Refining a minibinder against a bacterial DUF2203 protein

The target is a bacterial DUF2203 domain-containing protein, possibly a single domain of it.

Target sequence: MSDEPEDTLEADGELPGRRLYTVAGANALIPHLGRVFDRLDAGRVQIQELVEELASLGVQIGHAVPPPLAADPEVRPLLEVLFEVNEELREVLSELSELGVEIKGLDGLVDVRSRYEGRIVYLCWRRGEPAFTHWHELEAGFPGRAPILEADDFEGTLLV

Starting binder: SKEEEEFLKKSLRDFAKILENFKDSPAAREIMKEIEEALKGGWTLEQLYALSIRANMVLLEISR

Backbone model:
């Protein structure tokens, strides 16, 4: 007997596989976020110095660059370090993405998703703030953020 | 090598996913477009290495 209707749940607005954070869960990320931004700052300086040194040897990071194993012996160690740093930074950023952490750029802005009043919103944090204290609608961005008045109103799917 | 090429393409997909958060940046949009073209094929290993570095440099600048 196969007469069960194929009813679709209309109110499930949730995005499967998307992580949602409580305020407490988001706050637990902050020590790690601090380390990530410190690593990004250091990585930018490392890459800048390596690019400058490569340029002094006649190697520009433009449209093409030799793979490390194909590079001249005097250039090869610099390219190896450059690609190692590049991969380390990629891994750090990819981990945040897998955790549902979105770095939004200028001033170290970070959004994570939460549920508020039955809809998906962002909990918002700026590097240097001691906690996630604001939220905004998905389309509103940092300028449209509002204070979190009651942390328990924000629901998550996982404890962090 | 073919292993290097596939590794770099995976790396470029990761960068592109992160860059989606910065679509207001013209630099981010331009690099994302280059990544899309590179993933279609026809780029040399030398070009893929360079693109991976340039994508990271753009991300580091706009995420300061």
């Amino acid at each position: 007997m196969s007469d069960e209707p194929e009813d679709t749940l209309e109110a499930d607005g949730e995005l499967p596989g998307r992580r949602l954070y409580t305020v407490a869960g988001a706050n637990a990320l902050i020590p790690h976020l601090g380390r990530v931004f410190d690593r990004l700052d250091a990585g930018r300086v490392q890459i800048q110095e390596l690019v400058e040194e490569l340029a002094s040897l006649g190697v520009q990071i433009g449209h093409a660059v030799p793979p490390p194993l194909a590079a001249d012996p005097e250039v090869r160690p610099l390219l190896e370090v450059l690609f190692e740093v590049n991969e380390e930074l990629r891994e750090v950023l990819s981990e945040l993405s897998e955790l549902g952490v979105e770095i939004k750029g200028l001033d170290g802005l970070v959004d994570v998703r939460s549920r508020y009043e039955g809809r998906i919103v962002y909990l918002c944090w700026r590097r240097g703030e001691p906690a996630f204290t604001h939220w905004h609608e998905l389309e509103a961005g940092f300028p449209g953020r509002a204070p979190i008045l009651e942390a328990d109103d924000f629901e998550g799917t996982l404890l962090v | 090598s073919k292993e290097e090429e596939e590794f770099l393409k995976k790396s470029l997909r990761d960068f592109a996913k992160i860059l989606e958060n910065f679509k207001d940046s013209p630099a981010a949009r331009e690099i994302m477009k280059e990544i899309e073209e590179a993933l279609k094929g026809g780029w040399t290993l030398e070009q893929l290495y360079a693109l991976s570095i340039r994508a990271n440099m753009v991300l580091l600048e706009i995420s300061r």

The 64-residue binder rests on the target through its first and third helices. In the first, Asp14 forms a salt bridge with target Arg90, while Ile18 and Phe22 lie against target Leu93 and Ile103–Gly105, respectively. The third runs from the target's His63–Pro68 loop, past its Phe83 and Asn86, to its Arg44. All structures here, and every rise, fall or tie in binding, are computational estimates rather than measurements.

Step 1. Ala50 to Thr is a large predicted loss for binding. In the third helix, alanine fits against target Ala64 and Val65. Threonine meets target Pro66 instead, and binder Glu46 and Arg54 lose contacts nearby, suggesting too little room for a branched side chain.

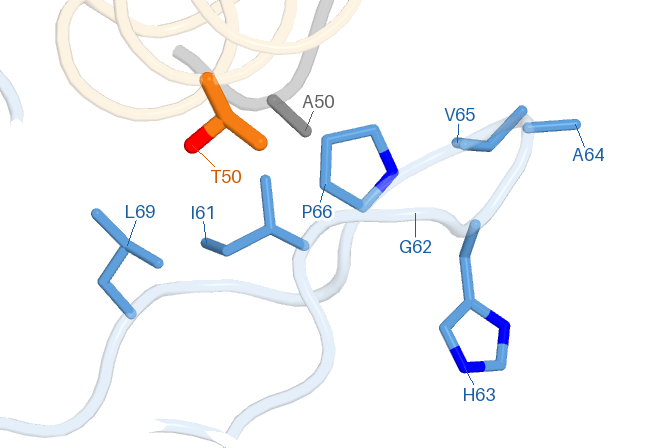
Ala50 to Thr beside target Ile61–Pro66, with the old side chain gray, the new one orange and target residues blue. These views use one predicted model apiece and draw its polar contacts as dashes; only those that persist from model to model count as bonds in the text.

Step 2. The Glu46 to Tyr variant's predicted affinity sinks below the running best. This third-helix position keeps its backbone hydrogen bond to target Val65, and the ring additionally reaches target Pro68. However, binder Ala50, Leu60 and Arg64 each lose contact with a partner, so the bulkier residue may unsettle the helix's fit.

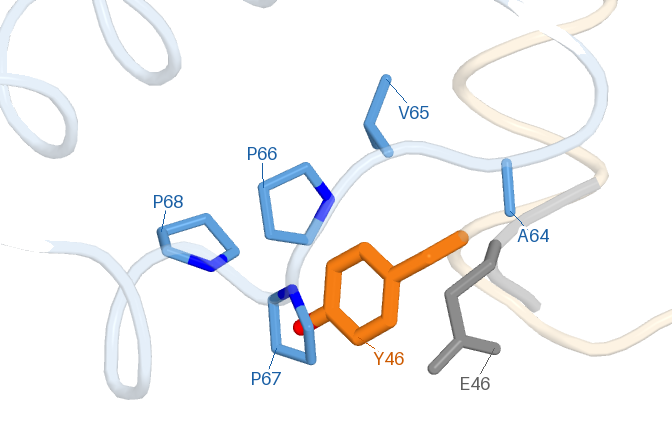
Glu46 to Tyr beside target Ala64–Pro68.

Step 3. For Lys17 to Tyr, computed binding is steady. The first-helix lysine has no lasting target contact, whereas tyrosine leans on target Ser97. Touching a small polar residue at the interface's edge apparently adds little.

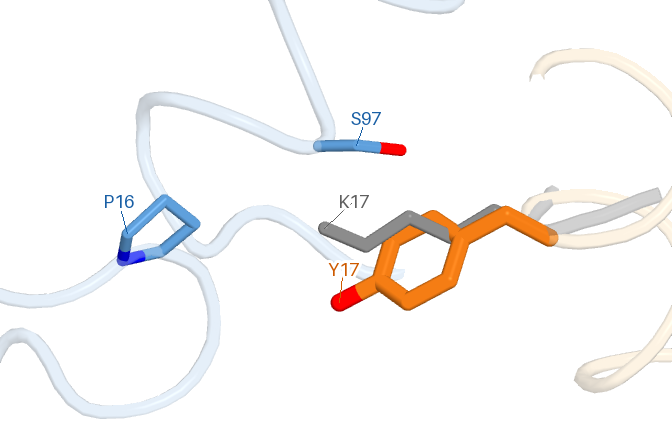
Lys17 to Tyr near target Pro16 and Ser97.

Step 4. With Ser52 to Pro in place, the binder is predicted to outbind the running best. Serine, in the third helix, hydrogen-bonds to target Asn86; proline does so through its backbone, while binder Arg54 loses its bond to target Gly62. Proline restricts the backbone and may favor a shape that suits this site, though the contacts alone do not explain the gain. Pro52 is carried forward.

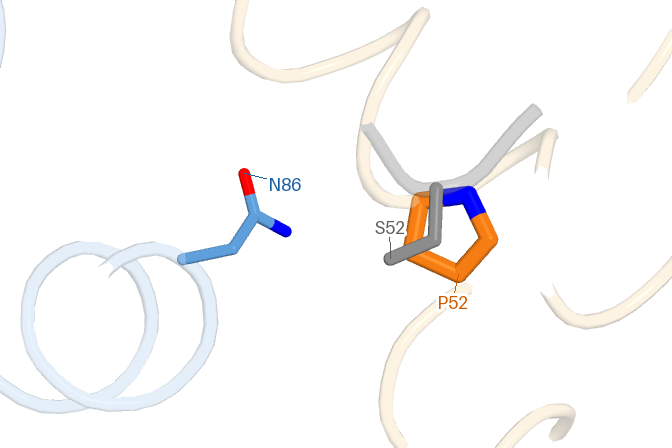
Ser52 to Pro beside target Asn86.

Step 5. The variant combining Ile18 to Ala and Ile53 to His is set against the running best, and its modelled binding is far inferior. Ile18 covers target Leu93, and Ile53 nestles among target Ile61, Leu82, Phe83 and Asn86. The variant cannot be placed reliably on the target. Shrinking one hydrophobic side chain and making the other polar could each be costly, but their effects cannot be separated.

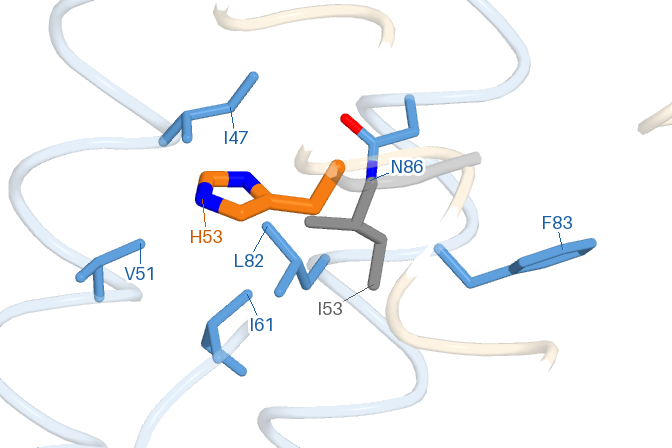
Ile53 to His among target Ile61, Leu82, Phe83 and Asn86.

Step 6. Glu34 to Lys is predicted to be binding-neutral. From the second helix, glutamate only grazes target His63, and lysine finds no stable partner. The position seems too peripheral for this charge reversal to matter.

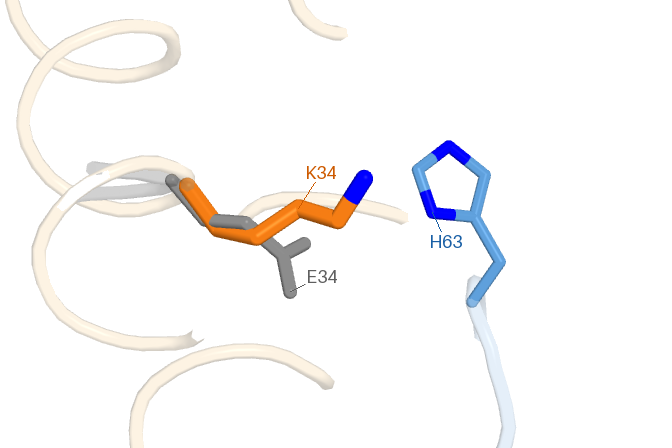
Glu34 to Lys near target His63.

Step 7. With Phe7 to Leu and Ser63 to Gly, predicted affinity stays level with the running best. Leucine gives up the ring's contact with target Glu87. At the binder's far end, serine lies against target Gly105 and Leu106, whereas glycine just brushes target Leu106 and Asp107. Neither original contact looks essential.

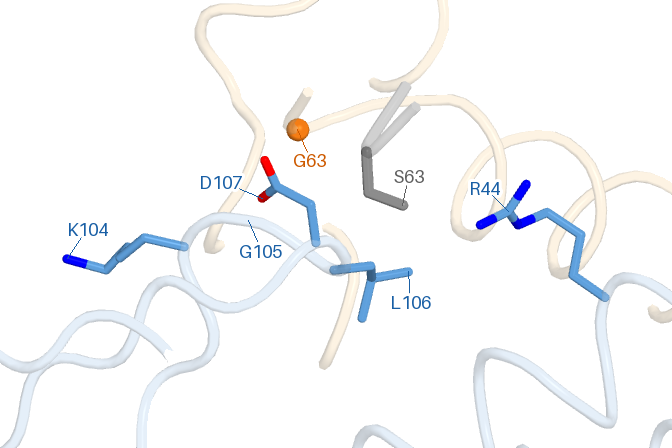
Ser63 to Gly beside target Lys104–Asp107.

Step 8. For Lys17 to Arg, modelled binding is essentially unchanged. Lysine at most skims target Ser97 and Glu98, and arginine skims only the serine. The positive charge remains without forming a salt bridge.

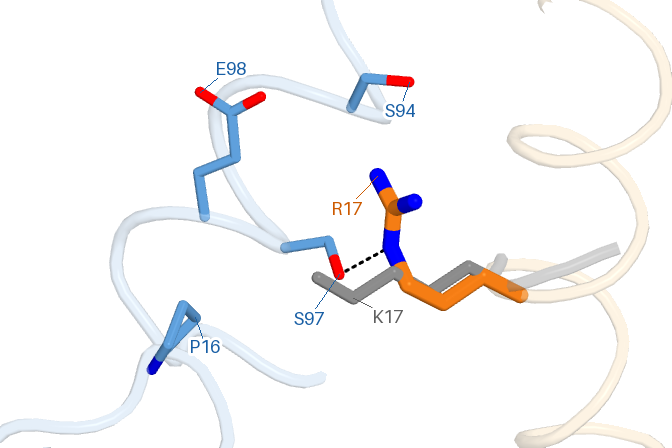
Lys17 to Arg near target Ser94, Ser97 and Glu98.

Step 9. With Glu46 to Trp and Arg54 to Thr in place, the binder is predicted to underperform the running best by a wide margin. It also docks differently. Position 46 leaves the target's Val65 loop for target Arg44, Leu89 and Leu93, while position 54 moves from the fringe of that loop to hydrogen-bond with target Asn86 and Arg90. These new contacts evidently do not replace the original fit, and either swap could be responsible.

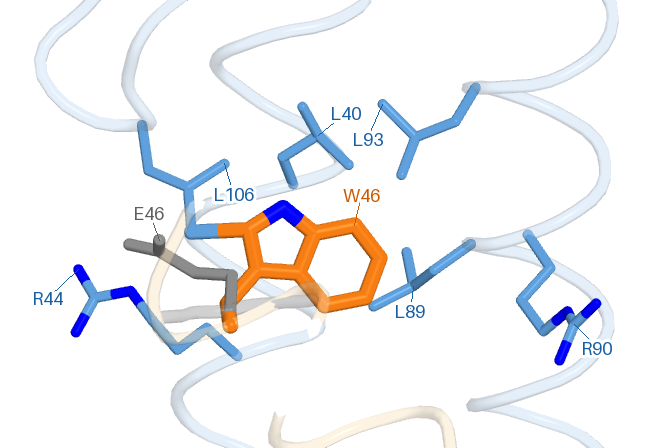
Glu46 to Trp near target Arg44, Leu89 and Leu93, with the old binder laid onto the new pose.

Step 10. The variant with Glu34 to Thr and Glu46 to Val shows far inferior computed binding. Thr34 loses a faint touch on target His63. Val46 keeps the backbone bond to target Val65 but no longer reaches target Pro67. Since position 34 tolerates lysine, valine is the likelier cause, perhaps because branching close to the backbone fits poorly here, but it is not tested alone.

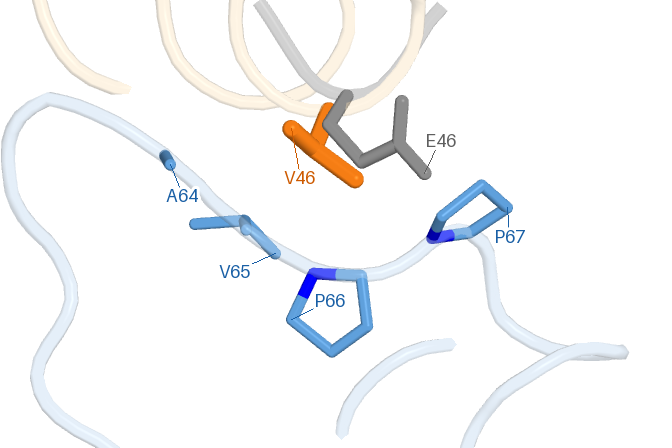
Glu46 to Val beside target Ala64–Pro67.

Step 11. Phe15 to Leu together with Glu46 to Pro is a predicted loss for binding. Leucine still rests on target Arg90, as the first-helix ring does. Proline retains the bond to target Val65 and the contact with target Pro67, but not the packing against Ala64 and Val65. Binder Met57 also loses target Val51. The pairing leaves the cause open.

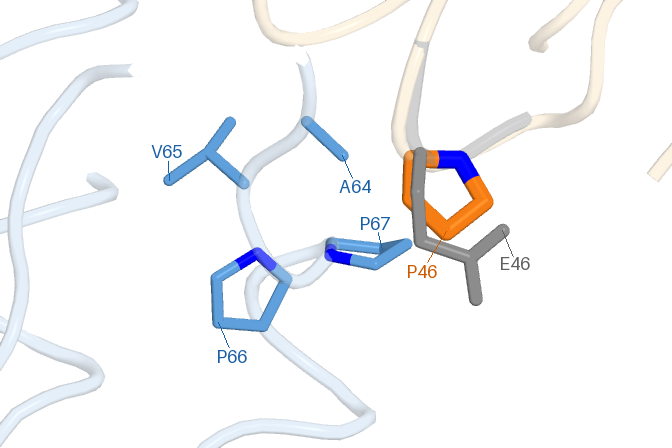
Glu46 to Pro beside target Ala64–Pro67.

Step 12. With Asn56 to Met and Leu60 to Phe, predicted affinity rises above the running best. Both lie in the third helix. Methionine gives up a hydrogen bond to target Asn86 but stays against it and reaches target Leu89 and Leu93. Phenylalanine keeps leucine's contact with target Arg44, adds a backbone hydrogen bond to it, and reaches target Leu89 and Leu106. Fuller coverage of this leucine-rich patch plausibly explains the joint gain. Both swaps are carried forward.

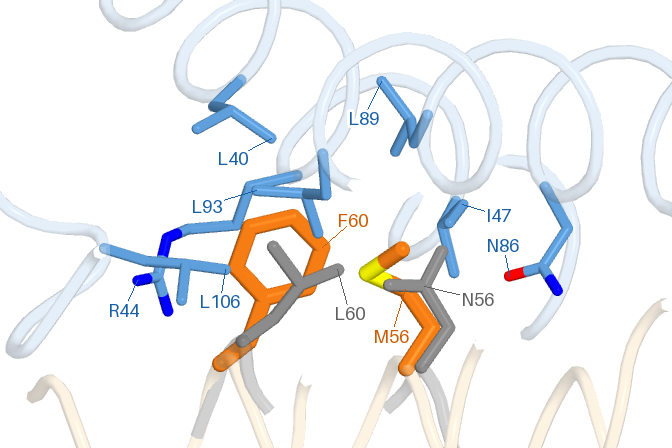
Asn56 to Met and Leu60 to Phe among target Arg44, Asn86, Leu89, Leu93 and Leu106.

Step 13. For Phe7 to Leu with Glu46 to Asp, computed binding holds steady. Leu7 again lets go of target Glu87. Aspartate preserves the negative charge and the backbone bond to target Val65, but falls short of target Ala64 and Pro67. Losing the Pro67 contact is therefore unlikely to be the whole explanation for step 10.

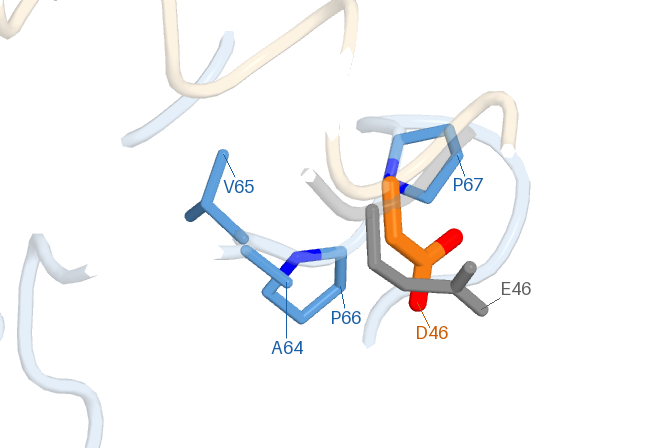
Glu46 to Asp beside target Ala64–Pro67.

Step 14. With Arg54 to Gln and Phe60 to Asp in place, the binder is expected to match the running best. Glutamine trades a hydrogen bond to target His63 for bonds to the backbone of target Ile61 and Gly62. Aspartate abandons the ring's hydrophobic packing but forms a salt bridge with target Arg44. These polar contacts may offset what is lost.

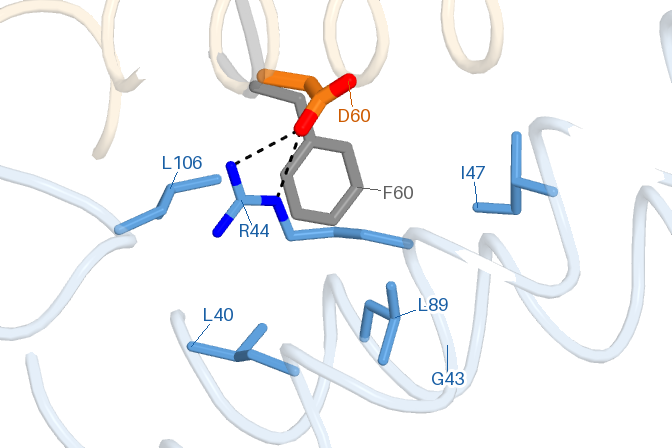
Phe60 to Asp near target Arg44, Leu89 and Leu106.

Step 15. The variant with Glu46 to Pro alone is indistinguishable from the running best in modelled binding. As before, proline holds the backbone bond to target Val65 and touches target Pro67. Its ring may be tolerated because it sits near the start of the helix. The binder has changed since step 11, so this does not pin that loss on Leu15.

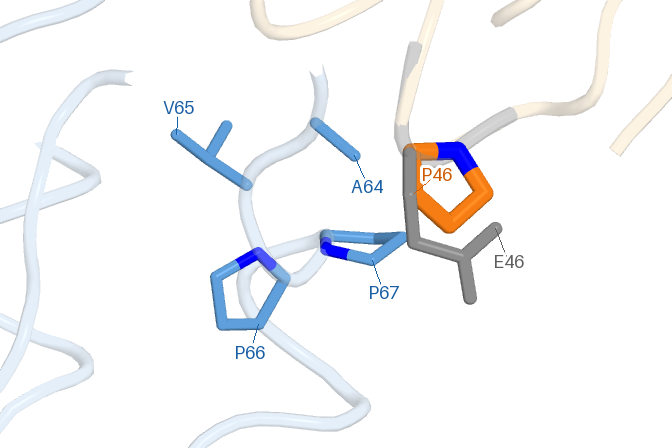
Glu46 to Pro near target Val65 and Pro67.

Step 16. Tyr49 to Trp is computed to be binding-neutral. Both third-helix rings lie against target Pro67, Pro68 and Phe83, a nonpolar surface suited to aromatics. The larger ring finds no additional partner.

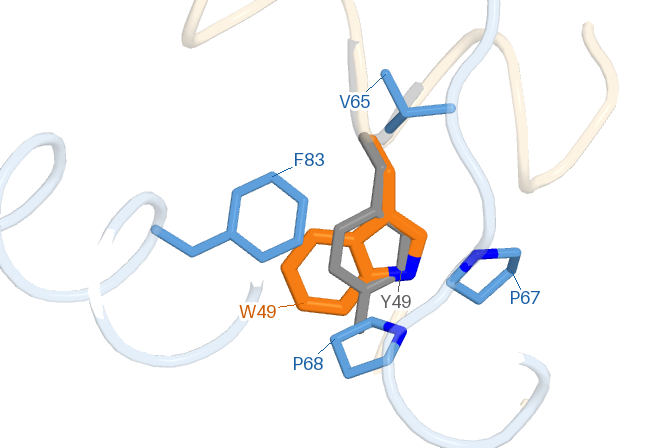
Tyr49 to Trp against target Pro67, Pro68 and Phe83.

Step 17. With Phe7 to Lys and Phe15 to Leu, predicted affinity stays level with the running best. Lysine loses the contact with target Glu87 and forms no salt bridge, despite its opposite charge. Leu15 remains against target Arg90, suggesting that an aromatic ring is optional there.

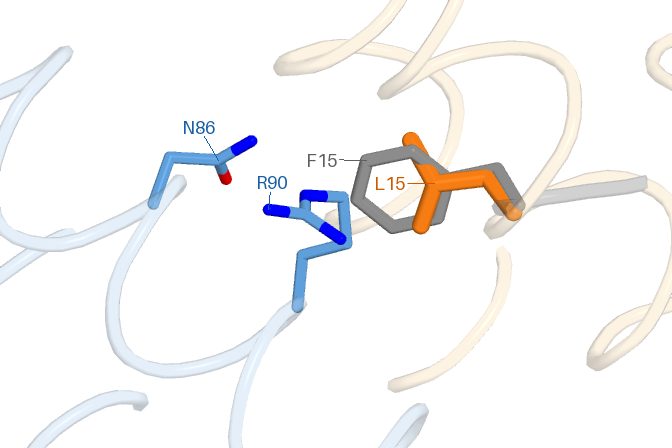
Phe15 to Leu beside target Asn86 and Arg90.

The best design overall comes from step 12. It carries Ser52 to Pro, Asn56 to Met and Leu60 to Phe, and is predicted to bind far better than the start, with a confidently modelled interface.

Final binder: SKEEEEFLKKSLRDFAKILENFKDSPAAREIMKEIEEALKGGWTLEQLYALPIRAMMVLFEISR

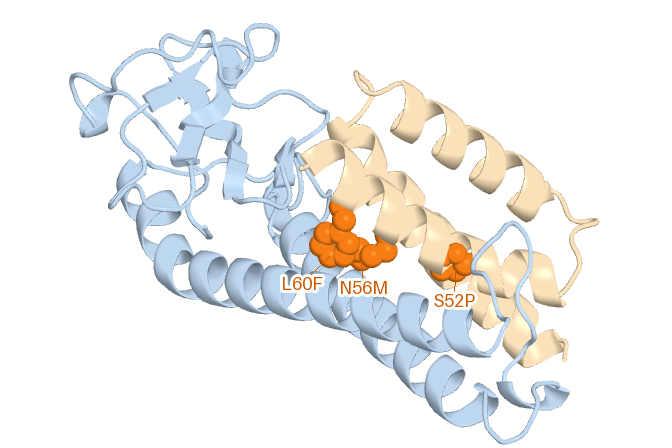
The final complex, with the target pale blue, the binder pale orange and the changed side chains as orange spheres.

The predictions favor a binder whose third helix carries most of the interface: small Ala50 against the target's Ala64–Val65 loop, an aromatic at 49, proline at 52 and hydrophobic Ile53. They favor Met56 and Phe60 together over the target's leucine patch, although Asp60, facing target Arg44, does as well when accompanied by Gln54. Binder position 46 bonds to the loop through its backbone and accepts glutamate, aspartate or, in the final background, proline.

On the first helix, the favored design keeps Asp14 and a nonpolar residue at 15 against target Arg90, with Ile18 and Phe22 packing further along. Binder positions 7, 17, 34 and 63 look permissive. The predictions argue against threonine at 50, tyrosine at 46 and replacing both isoleucines 18 and 53 with less hydrophobic residues. Tryptophan and valine at 46 also warrant caution, though each is tested only alongside another swap.